Client: The target is a DUF3168 domain-containing protein from Winkia, possibly a single domain: MRPGGTAKDLQETLARLLADAAVAEYAEQYDQLSLPPVFFNRFPPKPDTAILITVYDRLPVRNPNLEGCRVWKVQARCRARVSAAPLAEAVEDALVGDQKAPNIAHVSEPTRLPLGPDQTGRDELSLNFTIVTNH

The starting binder is a nanobody, numbered sequentially along its chain: EVQLVESGGGLVQAGGSLRLFCAASGFTVSDYTMAWLRQAPGKRREWVALIYTSGILLYADSVKDRFTISRDNAKNTVSLQMNSLKPEDTAIYFCARFPSRDDRLWGQGTQVTVSS

Co-folded model of the target and the binder:
Amino acid sequence: MRPGGTAKDLQETLARLLADAAVAEYAEQYDQLSLPPVFFNRFPPKPDTAILITVYDRLPVRNPNLEGCRVWKVQARCRARVSAAPLAEAVEDALVGDQKAPNIAHVSEPTRLPLGPDQTGRDELSLNFTIVTNH
Amino acid sequence: EVQLVESGGGLVQAGGSLRLFCAASGFTVSDYTMAWLRQAPGKRREWVALIYTSGILLYADSVKDRFTISRDNAKNTVSLQMNSLKPEDTAIYFCARFPSRDDRLWGQGTQVTVSS
Repeated sequence: MRPGGTAKDLQETLARLLADAAVAEYAEQYDQLSLPPVFFNRFPPKPDTAILITVYDRLPVRNPNLEGCRVWKVQARCRARVSAAPLAEAVEDALVGDQKAPNIAHVSEPTRLPLGPDQTGRDELSLNFTIVTNH
Repeated sequence: EVQLVESGGGLVQAGGSLRLFCAASGFTVSDYTMAWLRQAPGKRREWVALIYTSGILLYADSVKDRFTISRDNAKNTVSLQMNSLKPEDTAIYFCARFPSRDDRLWGQGTQVTVSS
């Protein structure tokens, strides 16, 4: 594995962290849903309760203490029919803080952005993280 | 030995209530995400209520405000209070522990039948 090498690698690592913490499930294809599923890039129409992980930026590293690291901007969009807030809180608890994976040095406290209802009235809430990965 | 045993199922009329119980042995329920799932005839299994280790609760939309999951750490049990039952709630209900890939983490289930 090439930790922190690509946006896809980071997305998969975060999905696995959520699954290992039993906040969500992550699979290449979903057959039965025992926990809220994780998706990348776009939400499918179903299920209503889900998490979408998007890496949306990679910042230039100018700090010499971060040599060999990459700094990423990552969004976890939490969706639910009535309120996404409980799911978002669980996602934040699972991802933030100490070295949660060998290739992830730090996951920041997120900024929280309510996105309002989608076209079918489902609540969405964005958690926007800064994540430092190392090689 | 790790084990989950569900109880409390039965036949109830629409509008009625039932309380399901899940007794855990071999582990502490507060150390894991615990869930109730259900499987109706001819349908795929679906989660209906979760309690995360932090105590955060999550409900499927179809049962929100009617079902309540709770955890009793002293008795090492998880329960599901089901109110305002509908025929659509008819299913086998399973208690589950997450994560696990190495052993059986749900019981054999308890049947709930809601007559119209």

Where does it sit?

Consultant: The binder's Trp47, Leu50 and Phe98 gather around target loop residues Ser34, Leu35 and Pro36, while its CDR2 reaches the helix carrying target Pro86 to Ala90. All structures and binding effects here are computed and would need testing in the laboratory.

Client: Binder Ile56 in CDR2 touches target Pro86, Glu89 and Ala90, and Phe98 in CDR3 touches target Ser34 and Leu35. Does the I56G, F98Y variant bind less well than the start?

Consultant: Yes, predicted binding is far weaker, with no reliable pose. Lost bulk at 56 or a hydroxyl beside the greasy target Leu35 could be responsible.

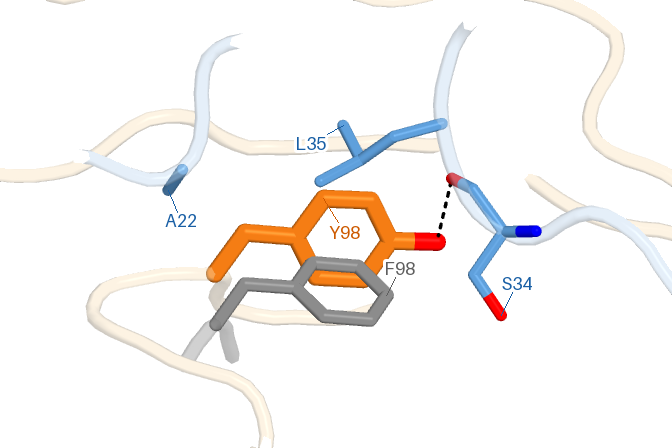
F98Y near target Ser34 and Leu35, with the old side chain gray, the new one orange and target residues blue. In every panel, a dashed line is a polar contact in that particular model; the text counts only contacts that most of the models share.

Client: Tyr52 in CDR2 hydrogen-bonds to the backbone of target Val23 and rests against Val23 and Ala90. What does Y52R do to the strength of the complex?

Consultant: It weakens the modelled complex greatly, leaving the placement uncertain. A flexible, charged arginine probably cannot replace a ring against these nonpolar residues.

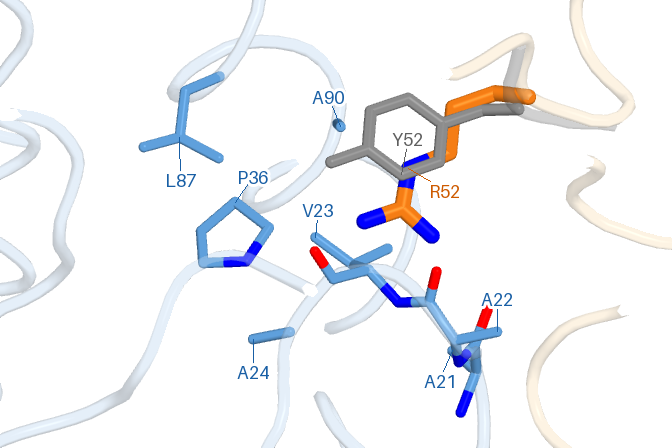
Y52R overlaid on the earlier pose, near target Val23 and Ala90.

Client: Ile56 meets the target helix, and Leu58 in CDR2 touches target Leu87. Quick question: do I56L and L58K improve binding?

Consultant: No, predicted binding is much worse, without a dependable pose. Putting charge into a leucine-to-leucine contact is a plausible cause, though I56L may contribute.

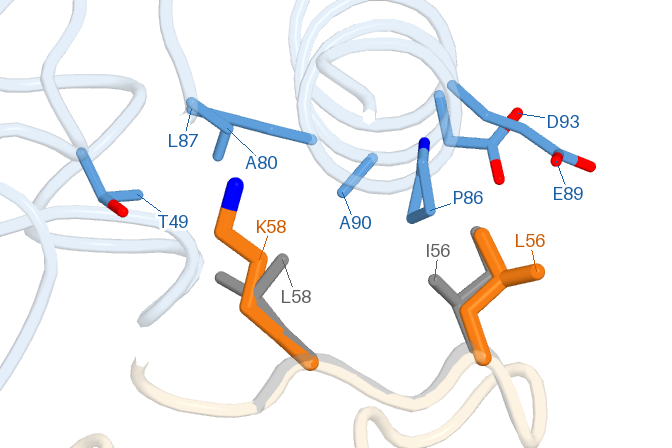
I56L and L58K overlaid on the earlier pose, near target Pro86, Leu87 and Ala90.

Client: Tyr52 touches target Val23 and Ala90, Ile56 the helix, and Phe98 target Ser34 and Leu35. Does the Y52L, I56K, F98V variant bind less well than the running best?

Consultant: Yes, far less well in the prediction, and no clear pose emerges. Two rings and a hydrogen-bonding hydroxyl go while a charge arrives, so the blame cannot be divided.

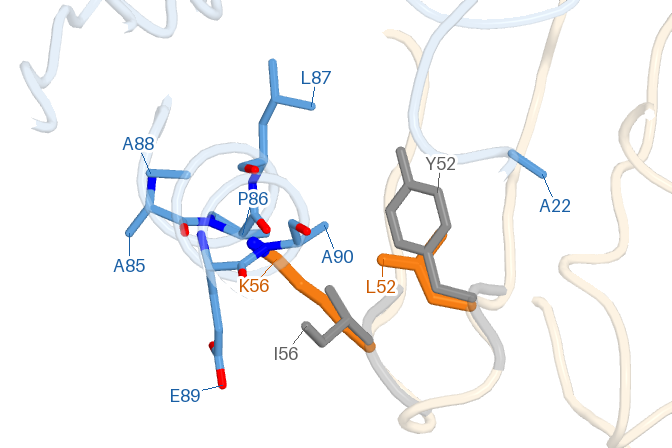
Y52L and I56K overlaid on the earlier pose, near target Ala22, Pro86 and Ala90.

Client: Leu50 in CDR2 lies against target Leu35 and Pro36. What does L50T do to the complex?

Consultant: It is predicted to weaken it severely, with no settled pose. Threonine is smaller and polar, and either property might be unwelcome on this hydrophobic patch.

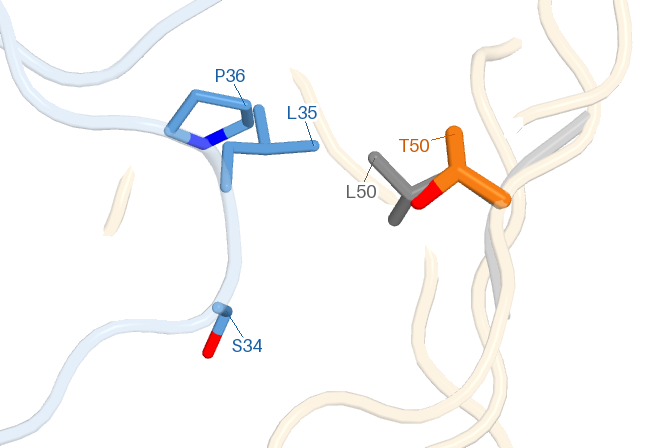
L50T beside target Leu35 and Pro36.

Client: Leu50 has those same contacts, and Arg101 in CDR3 only grazes target Ala19. Do L50V and R101K improve binding?

Consultant: Yes, predicted binding goes up, and this becomes the running best. Val50 touches only target Leu35, and Lys101 has no lasting contact, so the contacts do not explain the gain. Valine is about threonine's size, which suggests polarity was the trouble with L50T.

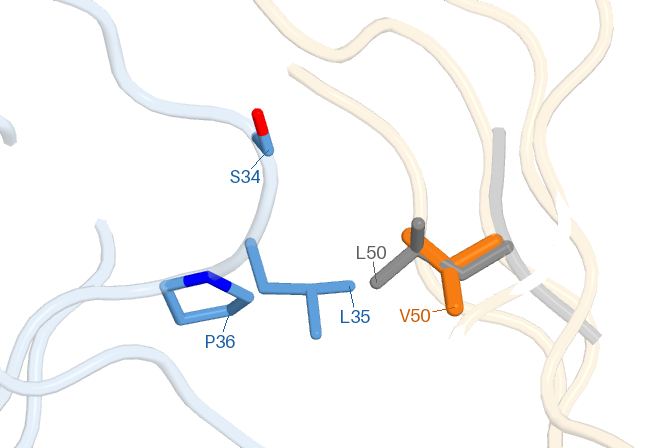
L50V beside target Leu35 and Pro36.

Client: Ser100 in CDR3 has no stable target contact. Does the S100F variant bind less well than the running best?

Consultant: No, it is predicted to bind about as well, and is not kept. The ring finds no steady partner either, which probably explains the lack of change.

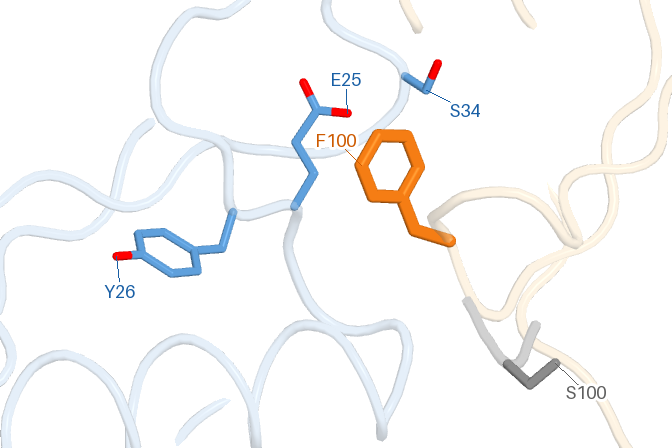
S100F near target Glu25, Tyr26 and Ser34, with the old binder overlaid on the new pose.

Client: Val50 touches target Leu35, and Pro99 in CDR3 brushes target Ala19, Asp20 and Ala22. What do V50T and P99V do to the complex?

Consultant: They weaken it sharply in the model, which cannot place the binder reliably. Threonine at 50 again seems a likely culprit, leaving valine's effect at 99 unknown.

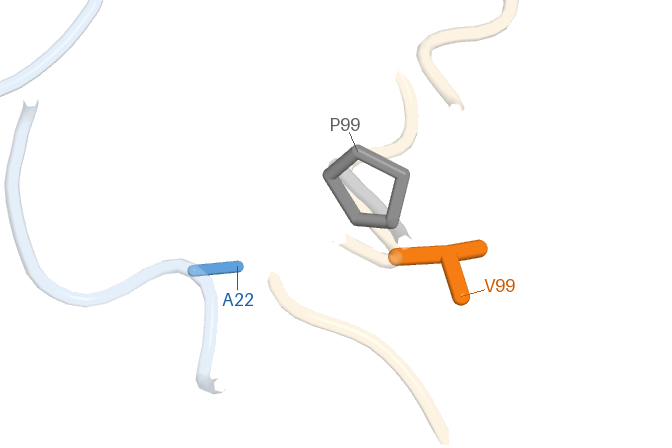
P99V beside target Ala22.

Client: Leu58 now touches target Pro36 and Leu87, Phe98 touches target Ser34 and Leu35, and Pro99 skims the surface. Do L58S, F98L and P99S improve binding?

Consultant: No, computed binding is far worse, and the pose is unresolved. Shrinking two hydrophobic contacts could explain it, but no substitution is isolated.

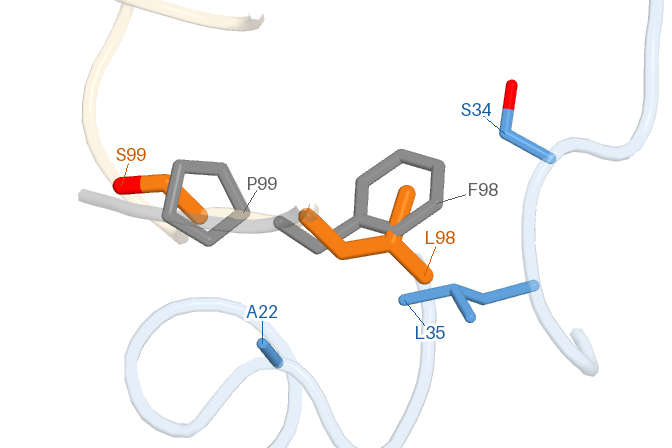
F98L and P99S overlaid on the earlier pose, near target Ala22, Ser34 and Leu35.

Client: Val50 meets target Leu35, while Lys101 and Arg104 in CDR3 have no steady partners. Does the V50L, K101A, R104Y variant bind less well than the running best?

Consultant: Yes, much less well by prediction, with no trustworthy pose. Leucine is the starting residue at 50, so suspicion falls on removing two positive charges near an acidic target surface. The earlier contacts do not explain the loss.

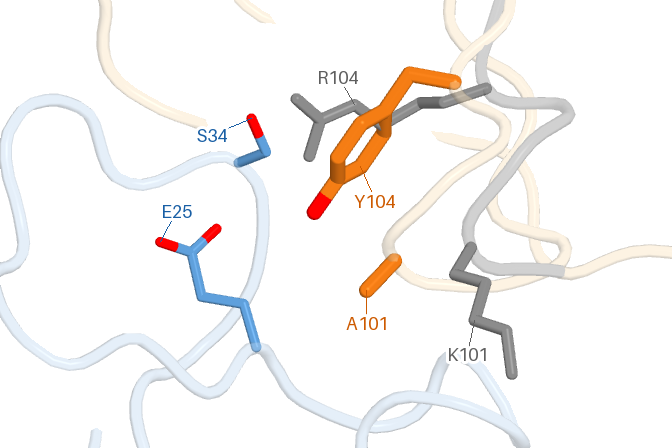
R104Y and K101A overlaid on the earlier pose, near target Glu25 and Ser34.

Client: Ser54 in CDR2 grazes target Asp93, and Phe98 rests on target Ser34 and Leu35. What do S54Y and F98L do to the complex?

Consultant: They weaken the predicted complex greatly, and its arrangement becomes uncertain. Leucine may cover the target loop less well than a flat ring, or tyrosine may crowd the helix.

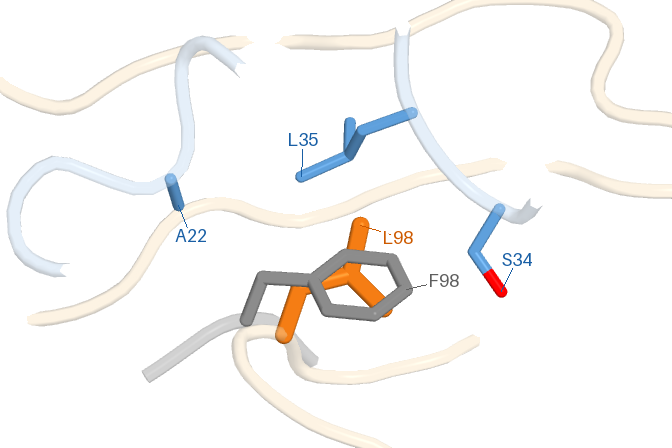
F98L beside target Ala22, Ser34 and Leu35.

Client: Thr33 in CDR1 touches target Ala22 and hydrogen-bonds to its backbone, Tyr52 bonds to target Val23, and Pro99 makes glancing contacts. Do T33V, Y52K and P99L improve binding?

Consultant: No, expected binding falls a long way, with no credible pose. Losing both hydroxyls that grip the target backbone is a reasonable explanation, although P99L could also matter.

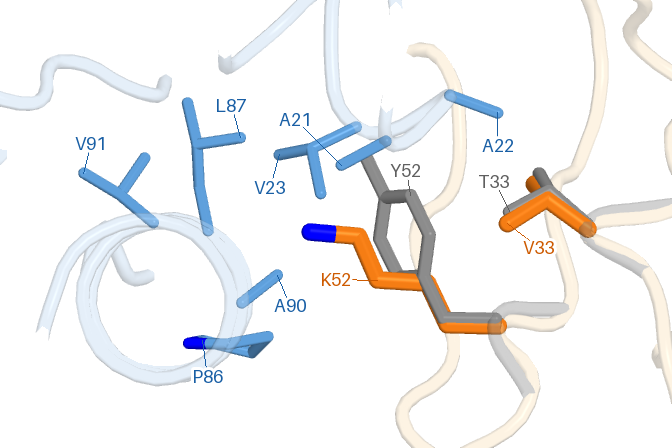
Y52K and T33V overlaid on the earlier pose, near target Ala22, Val23 and Ala90.

Client: Pro99 lightly touches target Ala19, Asp20 and Ala22. Does the P99G variant bind less well than the running best?

Consultant: No, it is predicted to bind better, and is carried forward. Gly99 keeps the same faint contacts, but binder Arg104 gains a salt bridge with target Glu25. Replacing rigid proline probably lets CDR3 settle where those charges can pair.

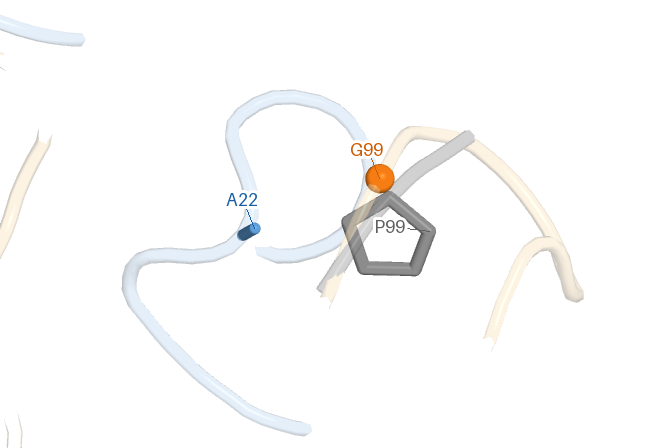
P99G beside target Ala22.

Client: Ile56 touches target Pro86, Glu89 and Ala90, Tyr59 in CDR2 has no steady contact, and Ser100 now grazes target Asp20. What do I56G, Y59T and S100F do to the complex?

Consultant: They strengthen it in the prediction, giving a new running best. Gly56 only brushes target Pro86, and Thr59 has no steady partner. Phe100 and Lys101 now lie against target Asp20, with Lys101 making a backbone-to-backbone hydrogen bond. Binder Leu58, Asp61 and Lys64 lose contacts with target Pro36, Arg81 and Val82, respectively.

The grip seems to shift toward CDR3, though no single substitution earns the credit. Since glycine is tolerated at 56 here, F98Y looks the likelier problem in their earlier pairing, allowing for the changed background.

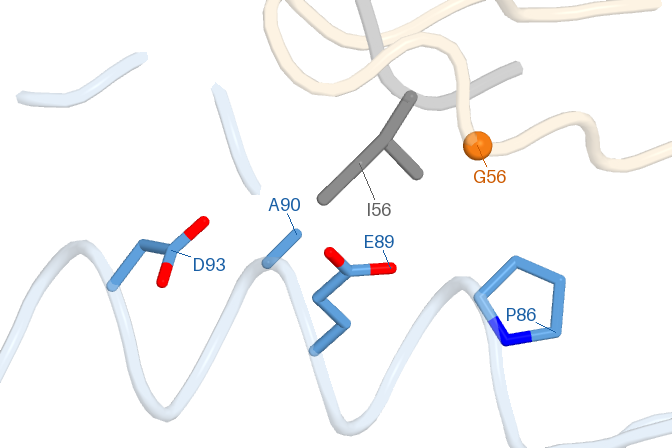
I56G near target Pro86, Glu89 and Ala90.

Client: Ser54 makes slight contact with target Glu89 and Asp93. Does S54M improve binding?

Consultant: No, predicted binding stays about the same, so serine remains. Methionine makes no lasting contact, suggesting that this edge position contributes little.

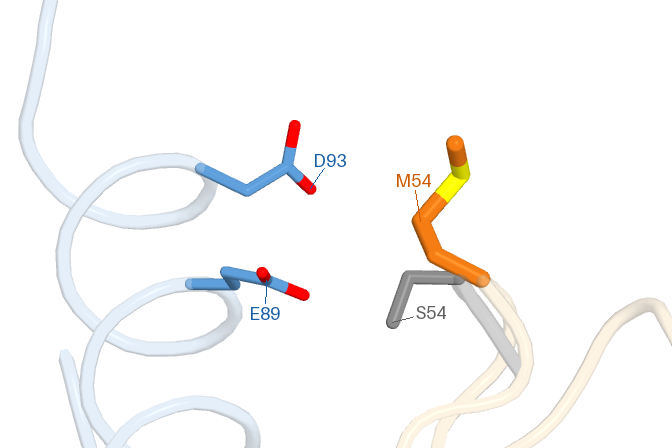
S54M near target Glu89 and Asp93.

Client: Tyr52 bonds to target Val23 and touches Leu87 and Ala90, Phe98 meets target Ser34 and Leu35, and Lys101 holds target Asp20. Does the Y52R, F98M, K101R variant bind less well than the running best?

Consultant: Yes, predicted binding is far poorer, with no convincing pose. Y52R was damaging alone and may suffice here, so the other two cannot be judged.

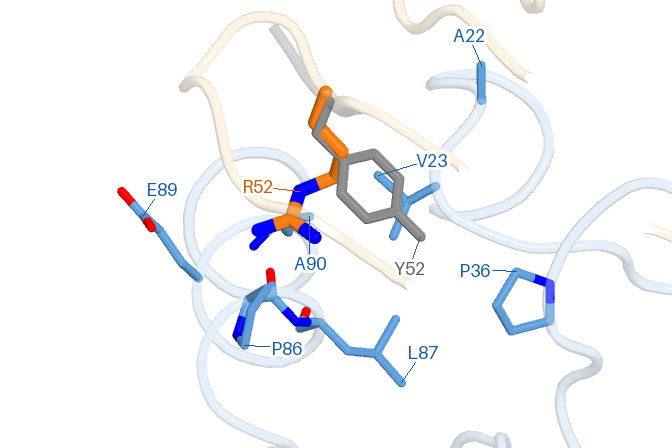
Y52R overlaid on the earlier pose, near target Val23, Leu87 and Ala90.

Client: Which design is best overall?

Consultant: The one with L50V, I56G, Y59T, P99G, S100F and R101K. It has a confidently modelled interface and is predicted to bind far better than the start: EVQLVESGGGLVQAGGSLRLFCAASGFTVSDYTMAWLRQAPGKRREWVAVIYTSGGLLTADSVKDRFTISRDNAKNTVSLQMNSLKPEDTAIYFCARFGFKDDRLWGQGTQVTVSS

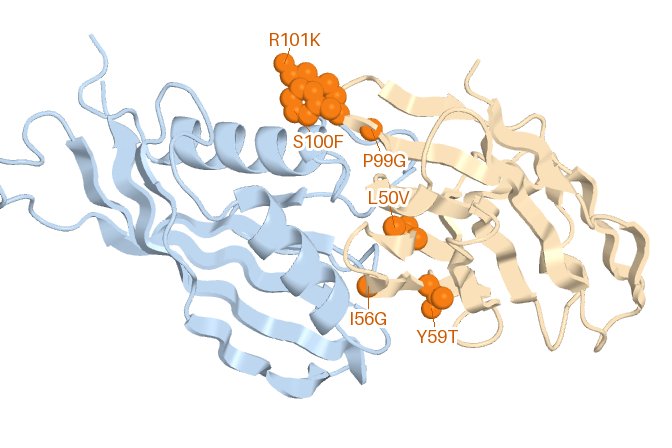
The final complex, with the target pale blue, the binder pale orange and side chains differing from the start as orange spheres.

Client: What does this target want from a binder?

Consultant: The predictions favor hydrophobic cover for the target loop around Leu35, supplied by binder Trp47, Val50 and Phe98, and for target Leu87, supplied by Leu58. They favor hydroxyls from binder Thr33 and Tyr52 on the target backbone at Ala22 and Val23, with the tyrosine ring against nonpolar neighbors.

Around that core, they favor a flexible glycine at binder 99, Phe100 and Lys101 against target Asp20, and positive charges at binder Arg104 and framework Arg44 for target Glu25 and Asp31. Binder position 54 has some latitude, and 56 need not be bulky.

The clearest things to avoid are threonine at binder 50 and arginine at 52, each predicted to be damaging alone. Replacing Thr33, Leu58 or Phe98 also looks risky, though that evidence comes only from combined substitutions.